# A tyrosine and its neighbouring loop: nanobody recognition of a T9SS sorting domain

A tyrosine stands on a β-strand just before a short loop, offering both an aromatic face and a hydroxyl group. It belongs to the target, a T9SS type A sorting domain-containing protein from Chryseobacterium, of which the sequence here may be a single domain. The binder is a nanobody of 124 residues. All structures here are computed, so every effect on binding is a prediction rather than a measurement.

Target: MKSGQKLNIAIKNAKRNLKAEIYDMTGQLLTAARGSVEEINKKVNDRMQNLKTGIYIISIYDEDTSLYQSKIIKE

Starting nanobody: QVQLQQSGGGLVQAGGSLRLSCAASGRTSSILSVGWFRQAPGKEREFVGGIRLSINLLTYADSVRGRFTISRDDAKATVYLQMNSLKPEDTAVYYCATGTTGGSLLDEDTYDIWGQGTQVTVSS

Structure prediction before any mutation:
């Protein structure tokens, strides 16, 4: 992910109680956020701006169900 | 409360393989991480490898990468350490540990419940 670029997490918009987590490659949880797709997109992008160059994992859940998981390269 | 039972250690010749087991009982749904550590006589305990369960993230110490593999069986609440291409310097007591926090897998402070330890001895 290049400087100034924003992630666009697209999940069916009926969900209002999603959980988003960001991990580094050591498995350390860097942030957790809850909310609608719009709210987690904002919170995830805000957090990613402050992270150092590296590889991160973003994981999105509806309750206990994993909906989305991806590696993101911050450059 | 979580309890851990380790098994699978023993004596093996260099180049051989062993599989260690770490079976959890109790409130196992709260476990977020499992780590494997080892301690050779006269040495400090060192990280071997670990797994962040929710995201299936695996990480290994450089000294074992490519030779050791962590796997899981959720139905049995068990995590395994497959050790291949064993060397005499792998001789140690091996510990599994579990944690309920989002700390780094490499950090011993991430883990609050530790197994009893299993001796692994690799002869040349």
């Amino acid at each position: 992910m290049k400087s100034g670029q924003k992630l666009n997490i697209a999940i069916k918009n009926a969900k209002r109680n999603l959980k988003a987590e960001i991990y580094d490659m050591t498995g350390q949880l860097l942030t957790a956020a809850r909310g609608s797709v719009e709210e987690i997109n904002k919170k995830v992008n805000d957090r990613m701006q402050n992270l150092k160059t590296g590889i991160y994992i973003i994981s999105i859940y509806d309750e206990d169900t994993s909906l989305y998981q991806s590696k993101i390269i911050k450059e | 409360q979580v309890q851990l039972q380790q098994s699978g250690g023993g004596l093996v010749q260099a180049g051989g393989s062993l599989r260690l087991s770490c079976a959890a009982s109790g409130r196992t749904s709260s476990i977020l991480s499992v780590g494997w550590f080892r301690q050779a006589p006269g040495k400090e305990r060192e990280f071997v490898g670990g797994i962040r369960l929710s995201i299936n993230l695996l990480t290994y110490a450089d000294s074992v990468r490519g030779r050791f593999t962590i796997s899981r069986d959720d139905a049995k609440a068990t995590v395994y350490l497959q050790m291949n291409s064993l060397k005499p310097e792998d001789t140690a007591v091996y510990y599994c540990a579990t944690g309920t926090t989002g700390g780094s897998l490499l950090d011993e402070d991430t883990y609050d419940i530790w197994g009893q330890g299993t001796q692994v001895t690799v002869s040349s």

Numbering runs sequentially along each chain and follows no antibody scheme. The nanobody's CDR2 loop lies against the target's Tyr23, Met25, Ile57 and Gln69, while CDR3 follows the target loop from Thr26 to Leu29. Each step makes one mutation in the incumbent, the best nanobody so far, and is judged against it.

## CDR2 on the strands and the flank at Thr26

Step 1 is S54P, at a CDR2 serine that only grazes the target's Tyr23, Tyr61 and Gln69. Predicted affinity is essentially unchanged, and the starting design remains the incumbent. Proline rests against Tyr61, but this small nonpolar contact apparently adds little.

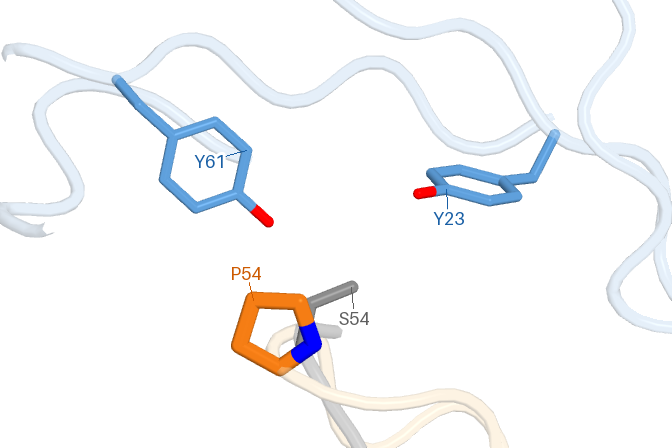
S54P near the target's Tyr23 and Tyr61, with the old side chain gray, the new one orange and target residues blue. The close-ups each come from a single predicted structure, whose polar contacts are dashed; the discussion ignores those that don't recur across predictions.

Step 2, I55L, alters a CDR2 isoleucine that lies against the target's Tyr23, Ile57 and Gln69 and hydrogen-bonds to Gln69 through its backbone. The variant is a poorer predicted binder and is dropped. The model cannot place it reliably. Since the two residues are isomers, the position probably depends on isoleucine's β-branched shape as well as its hydrophobicity.

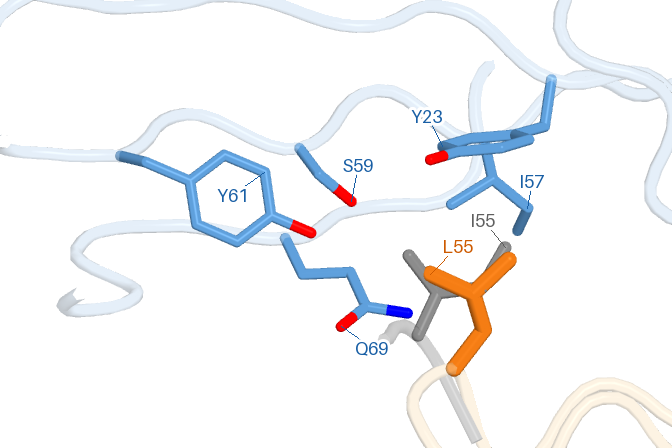
I55L among the target's Tyr23, Ile57 and Gln69.

Step 3 moves to CDR3 with L106Y, where leucine leans on the target's Thr26. The model finds binding about as likely as before, so leucine stays. Tyrosine covers the same threonine, suggesting that either large side chain supplies enough nonpolar surface.

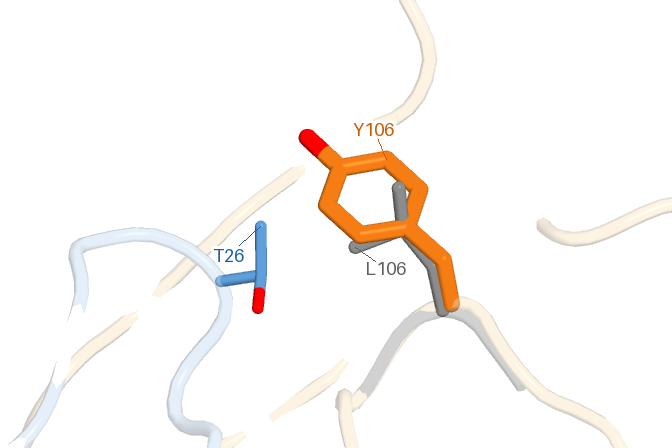
L106Y beside the target's Thr26.

In step 4, T59Y enlarges a CDR2 threonine that just brushes the target's Met25. Predicted affinity holds level, and the mutation is not kept. The ring reaches the target's Thr26, but an added contact need not be a useful one.

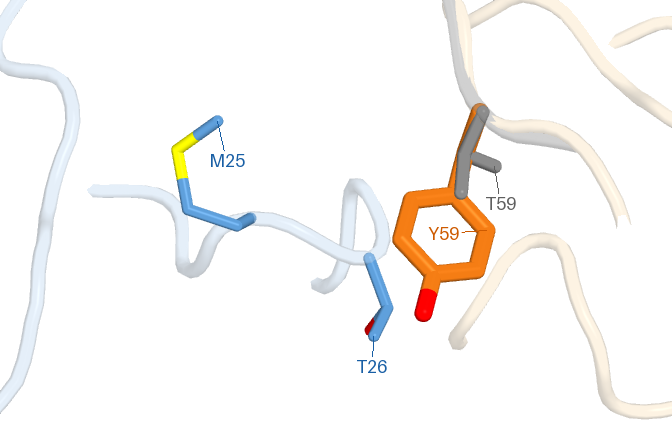
T59Y with the target's Met25 and Thr26.

## CDR2 between Met25 and Tyr61

The nanobody's Leu57 sits against the target's Met25 and Ile57, and step 5 shortens it with L57V. Predicted affinity decreases sharply, and the variant is discarded. No trustworthy pose emerges. Valine, a carbon shorter, plausibly fails to span the distance to this hydrophobic pair.

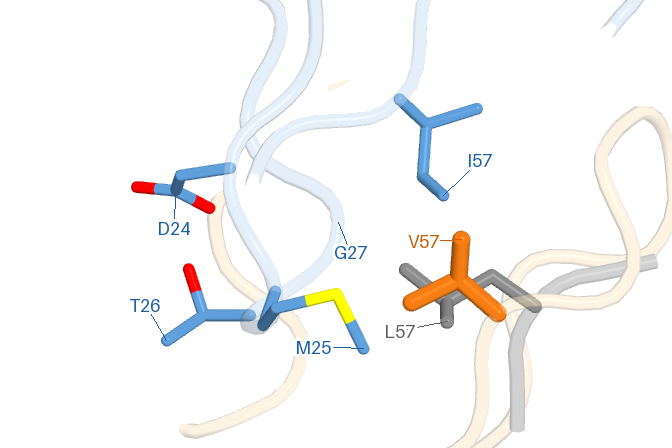
L57V facing the target's Met25 and Ile57.

Step 6, L57A, cuts the same leucine back to a methyl group. By the model, this nanobody is far less likely to bind, and leucine is retained. Its placement is again uncertain. Both truncations suggest that the patch needs a side chain large enough to cover it.

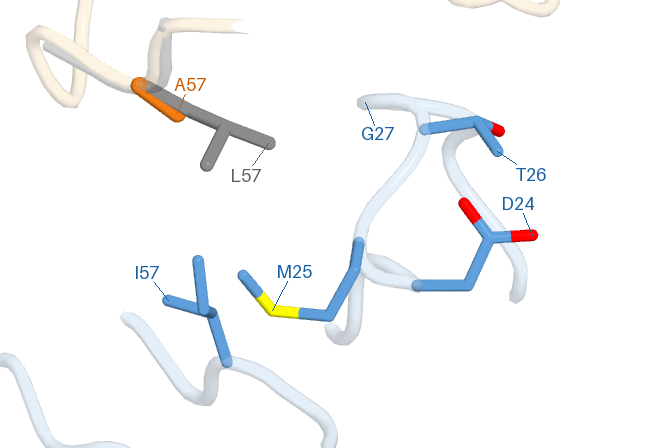
L57A laid onto the earlier design's pose, near the target's Met25 and Ile57.

Step 7 is S54F, putting an aromatic ring where the nanobody's serine skims the target's Tyr23, Tyr61 and Gln69. The result is a much poorer predicted binder, which is set aside. With no dependable pose, the cause is unclear, though a broad, rigid ring may not fit beside the target's tyrosines.

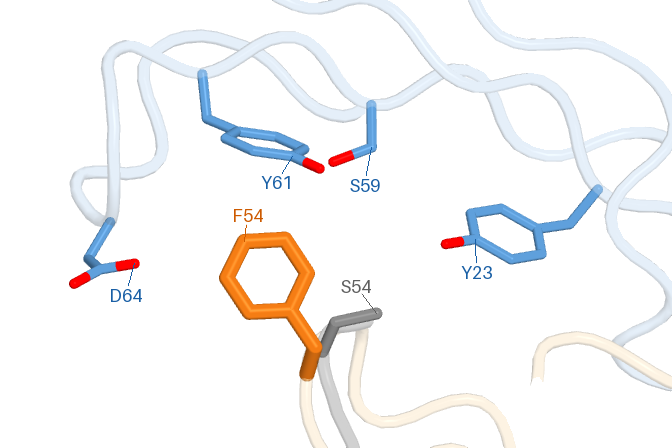
S54F near the target's Tyr23 and Tyr61.

Step 8, R52N, replaces a CDR2 arginine that lies along the target's Tyr23 and hydrogen-bonds to the backbone of Gly27. Predicted affinity decreases, so arginine stays. The model settles on no clear arrangement. Asparagine can donate hydrogen bonds too, but is probably too short to cover the ring and reach the loop.

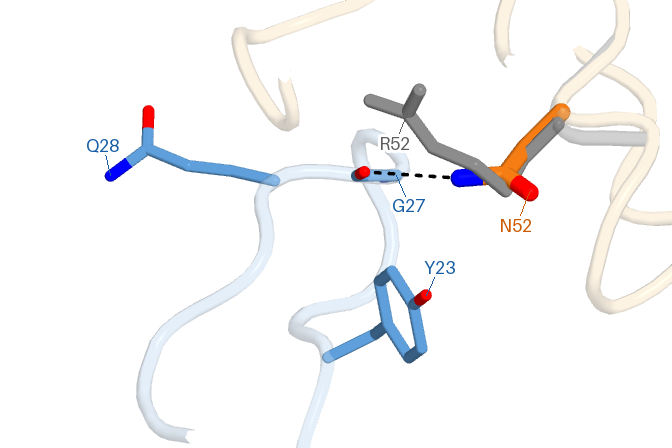
R52N with the target's Tyr23 and Gly27.

Step 9 tries L57F at the leucine that meets the target's Met25 and Ile57. This is a better predicted binder and becomes the incumbent. Phenylalanine keeps both partners and extends to the target's Gly27, while the nanobody's Ser54 gains a backbone hydrogen bond to the target's Tyr61. Together with the truncations, this suggests that the patch rewards fuller coverage, and glycine's lack of a side chain may leave room for a flat ring.

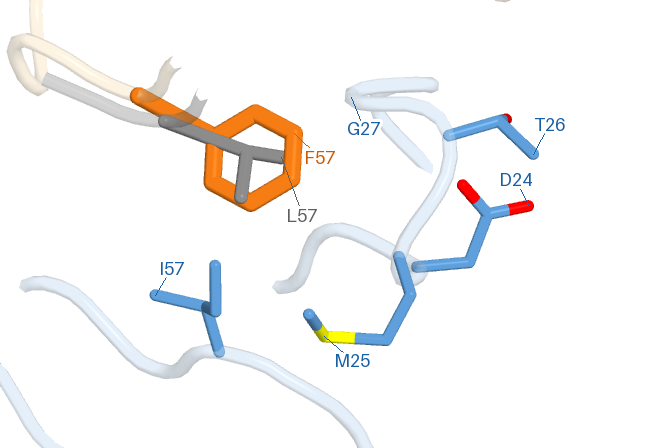
L57F against the target's Met25, Gly27 and Ile57.

## From the target loop to Tyr61

Step 10 adds G102S in CDR3, where glycine forms a backbone-to-backbone hydrogen bond with the target's Leu29. Predicted affinity increases, and the incumbent is now L57F/G102S. Serine preserves the bond and also nestles against Leu29. The gain may come from that contact, or from restraining a backbone that glycine leaves flexible.

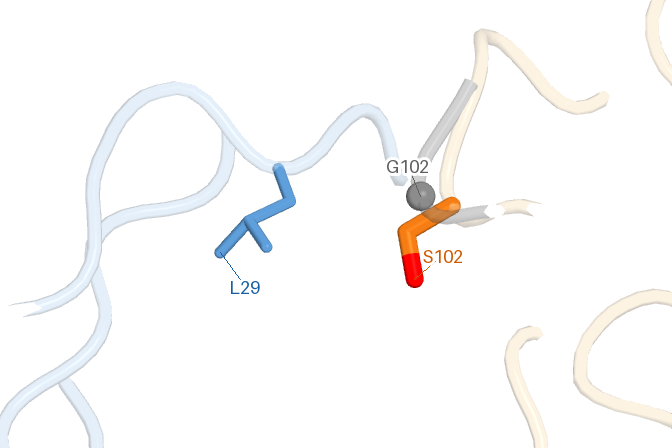
G102S beside the target's Leu29.

Step 11, L106E, puts a charge in place of the CDR3 leucine resting on the target's Thr26. The variant is much less likely to bind, by the model, and is rejected. Glutamate hardly reaches the threonine. Since tyrosine is tolerated here, the likely costs are lost nonpolar cover and a carboxylate with no partner.

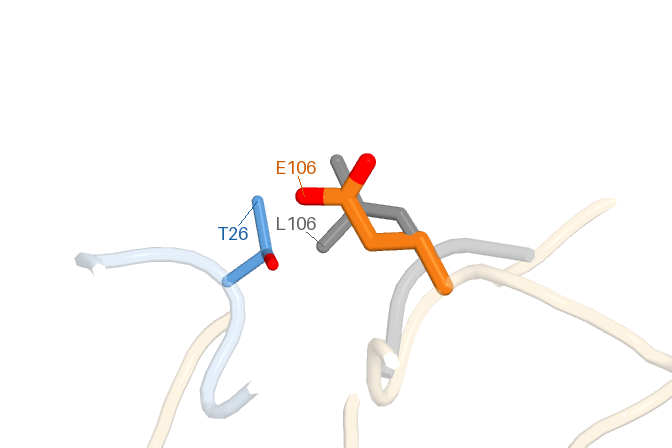
L106E next to the target's Thr26.

Step 12 is S54R. In the incumbent, this serine hydrogen-bonds to the target's Tyr23 and, through its backbone, to Tyr61. The model makes the variant more likely to bind, and S54R/L57F/G102S takes over. Arginine lies along Tyr61 and forms a salt bridge with the target's Glu21, apparently outweighing the nearby positive charge of the target's Lys19. Its flexible chain and charged tip offer something that neither proline nor phenylalanine can.

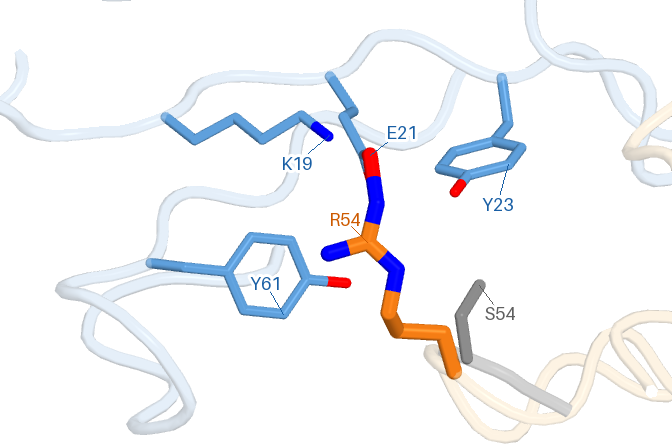
S54R with the target's Lys19, Glu21 and Tyr61.

## CDR3 around Thr26 and Gly27

The nanobody's Leu105 fits against the target's Thr26 and Gly27, and its backbone hydrogen-bonds to that of Thr26. Step 13 mutates it with L105K. Predicted affinity decreases steeply, and the incumbent stands. The model finds no convincing pose, perhaps because lysine brings an unbranched chain and a charge to a spot suited to a compact nonpolar group.

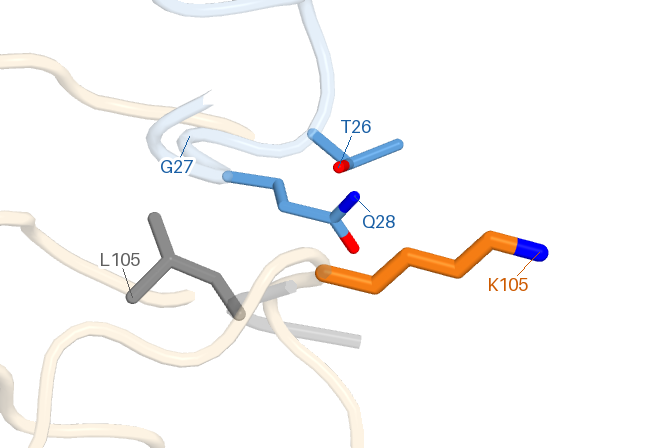
L105K laid onto the earlier design's pose, by the target's Thr26 and Gly27.

Step 14, L105P, changes both the side chain and the backbone at this contact with the target loop. It gives a far poorer predicted binder and is not adopted. The complex is too uncertain to interpret, but proline has no amide hydrogen and restricts the main chain, either of which could disrupt the pairing with the target's Thr26.

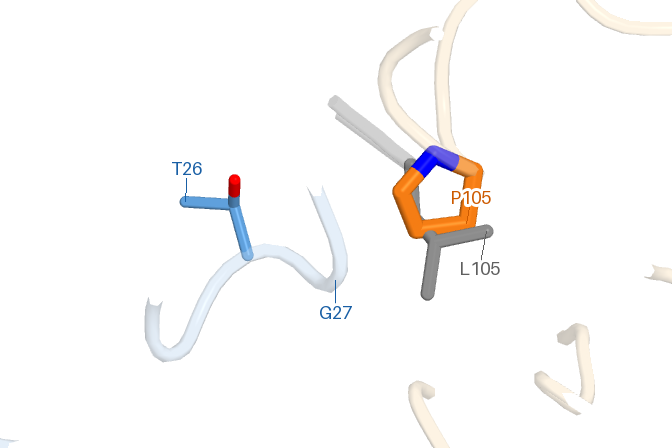
L105P near the target's Thr26 and Gly27.

Step 15 makes E108L at a CDR3 glutamate with no persistent contact to the target. Predicted affinity scarcely moves, and glutamate remains. Leucine finds no lasting partner either, as expected for a position outside the interface.

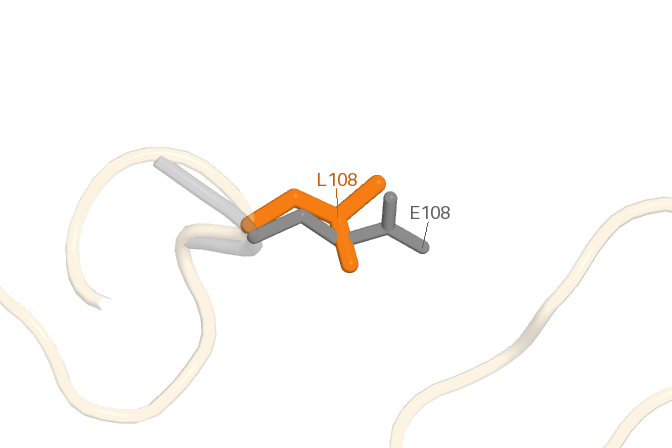
E108L, with no target residue close enough to be drawn.

Step 16, L105I, swaps the leucine on the target's Thr26 and Gly27 for its isomer. The model rates the variant less likely to bind, so it goes no further. The backbone hydrogen bond survives, but the close fit against both residues is lost. Branching nearer the main chain seems to put the bulk in the wrong place.

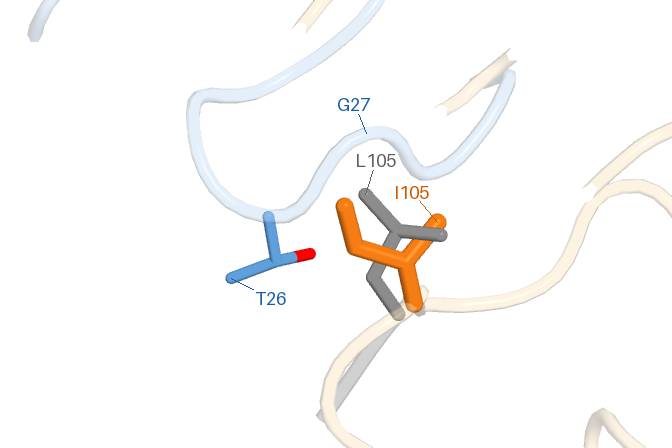
L105I by the target's Thr26 and Gly27.

## Around Tyr23 and the adjoining loop

Step 17, R54A, removes the CDR2 arginine that pairs with the target's Glu21, lies along Tyr61 and approaches Lys19. Predicted affinity decreases, and arginine is kept. Alanine makes only glancing contact with the target's Tyr23 and Tyr61. Relief from Lys19 apparently does not repay the loss of the salt bridge and the ring contact, whose separate contributions remain unresolved.

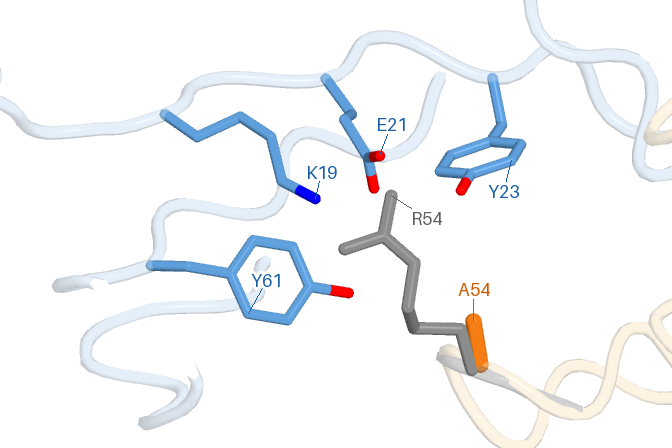
R54A with the target's Lys19, Glu21, Tyr23 and Tyr61.

In step 18, S102Q lengthens the CDR3 serine that touches the target's Leu29 and pairs with its backbone. The two are comparable predicted binders, so serine stays. Glutamine maintains those interactions, and also touches and hydrogen-bonds to the target's Tyr23. The extra contacts may merely offset the cost of ordering a longer side chain.

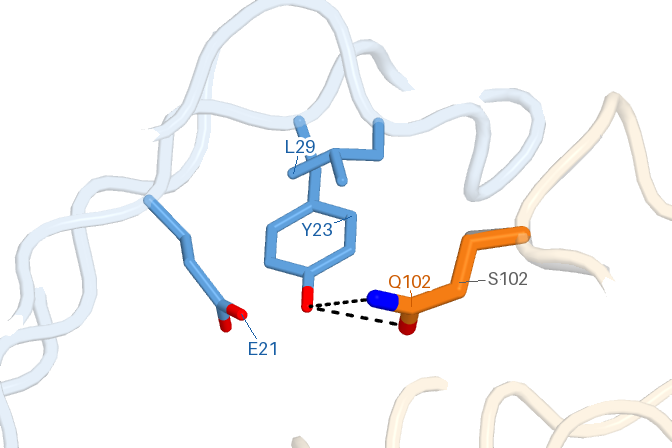
S102Q with the target's Tyr23 and Leu29.

Step 19 is L105V, shortening the leucine that covers the target's Thr26 and Gly27. By the model, binding becomes far less likely, and the incumbent is retained. As with isoleucine, the backbone bond persists without the close fit, and valine's smaller size may explain the larger loss. The nanobody's Arg54 also no longer sits near the target's Lys19, which does not account for the decline.

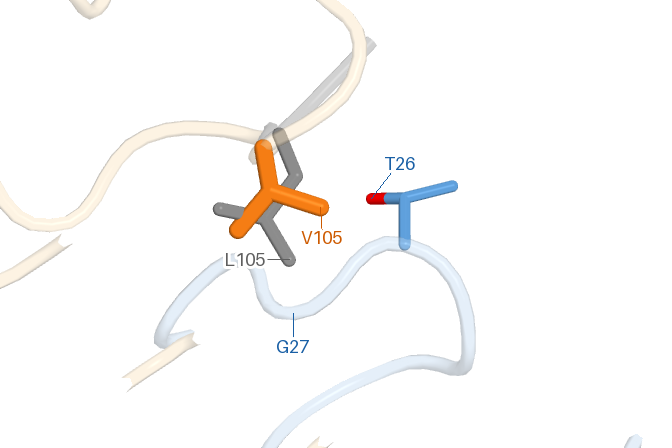
L105V near the target's Thr26 and Gly27.

## The assembled interface

The best design overall is S54R/L57F/G102S. It is a much better predicted binder than the starting nanobody, although its modelled interface carries only moderate confidence.

Final nanobody: QVQLQQSGGGLVQAGGSLRLSCAASGRTSSILSVGWFRQAPGKEREFVGGIRLRINFLTYADSVRGRFTISRDDAKATVYLQMNSLKPEDTAVYYCATGTTSGSLLDEDTYDIWGQGTQVTVSS

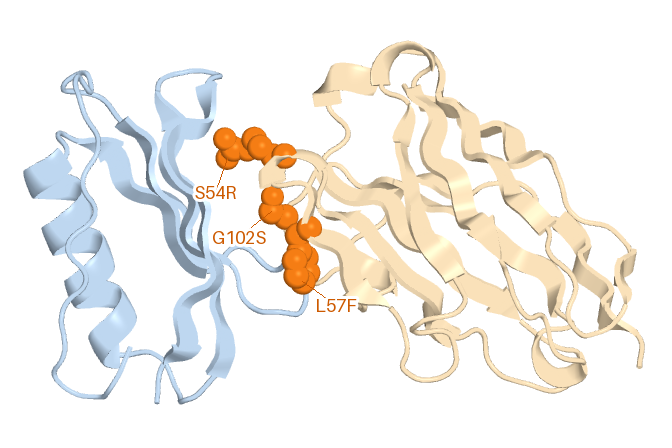
The whole final complex, with the target pale blue, the nanobody pale orange and the side chains changed by S54R/L57F/G102S as orange spheres.

## What the target wants

On the CDR2 side, the predictions favor a large hydrophobic residue at nanobody position 57, best of all phenylalanine among those tried, over the target's Met25, Gly27 and Ile57. They favor Ile55 against the target's Tyr23, Ile57 and Gln69, and long arginines on either side of Tyr23: the nanobody's Arg52 reaching the target's Gly27 backbone, and its Arg54 meeting the target's Glu21 and Tyr61.

In CDR3, the predictions favor backbone pairing with the target's Thr26 and Leu29. Nanobody position 105 prefers leucine to every alternative tried, position 106 accepts leucine or tyrosine, and position 102 does better with serine than glycine, with glutamine about equal to serine. The nanobody's Ser104 also hydrogen-bonds to the target's Thr26, but its importance is untested. The mutations tried at nanobody positions 59 and 108 make little difference.

The nanobody changes that the predictions disfavor are small residues at 57, asparagine at 52, phenylalanine or alanine at 54, lysine, proline or valine at 105, and glutamate at 106. Even exchanging leucine and isoleucine lowers predicted affinity at 55 and 105, where shape appears to matter as well as hydrophobicity.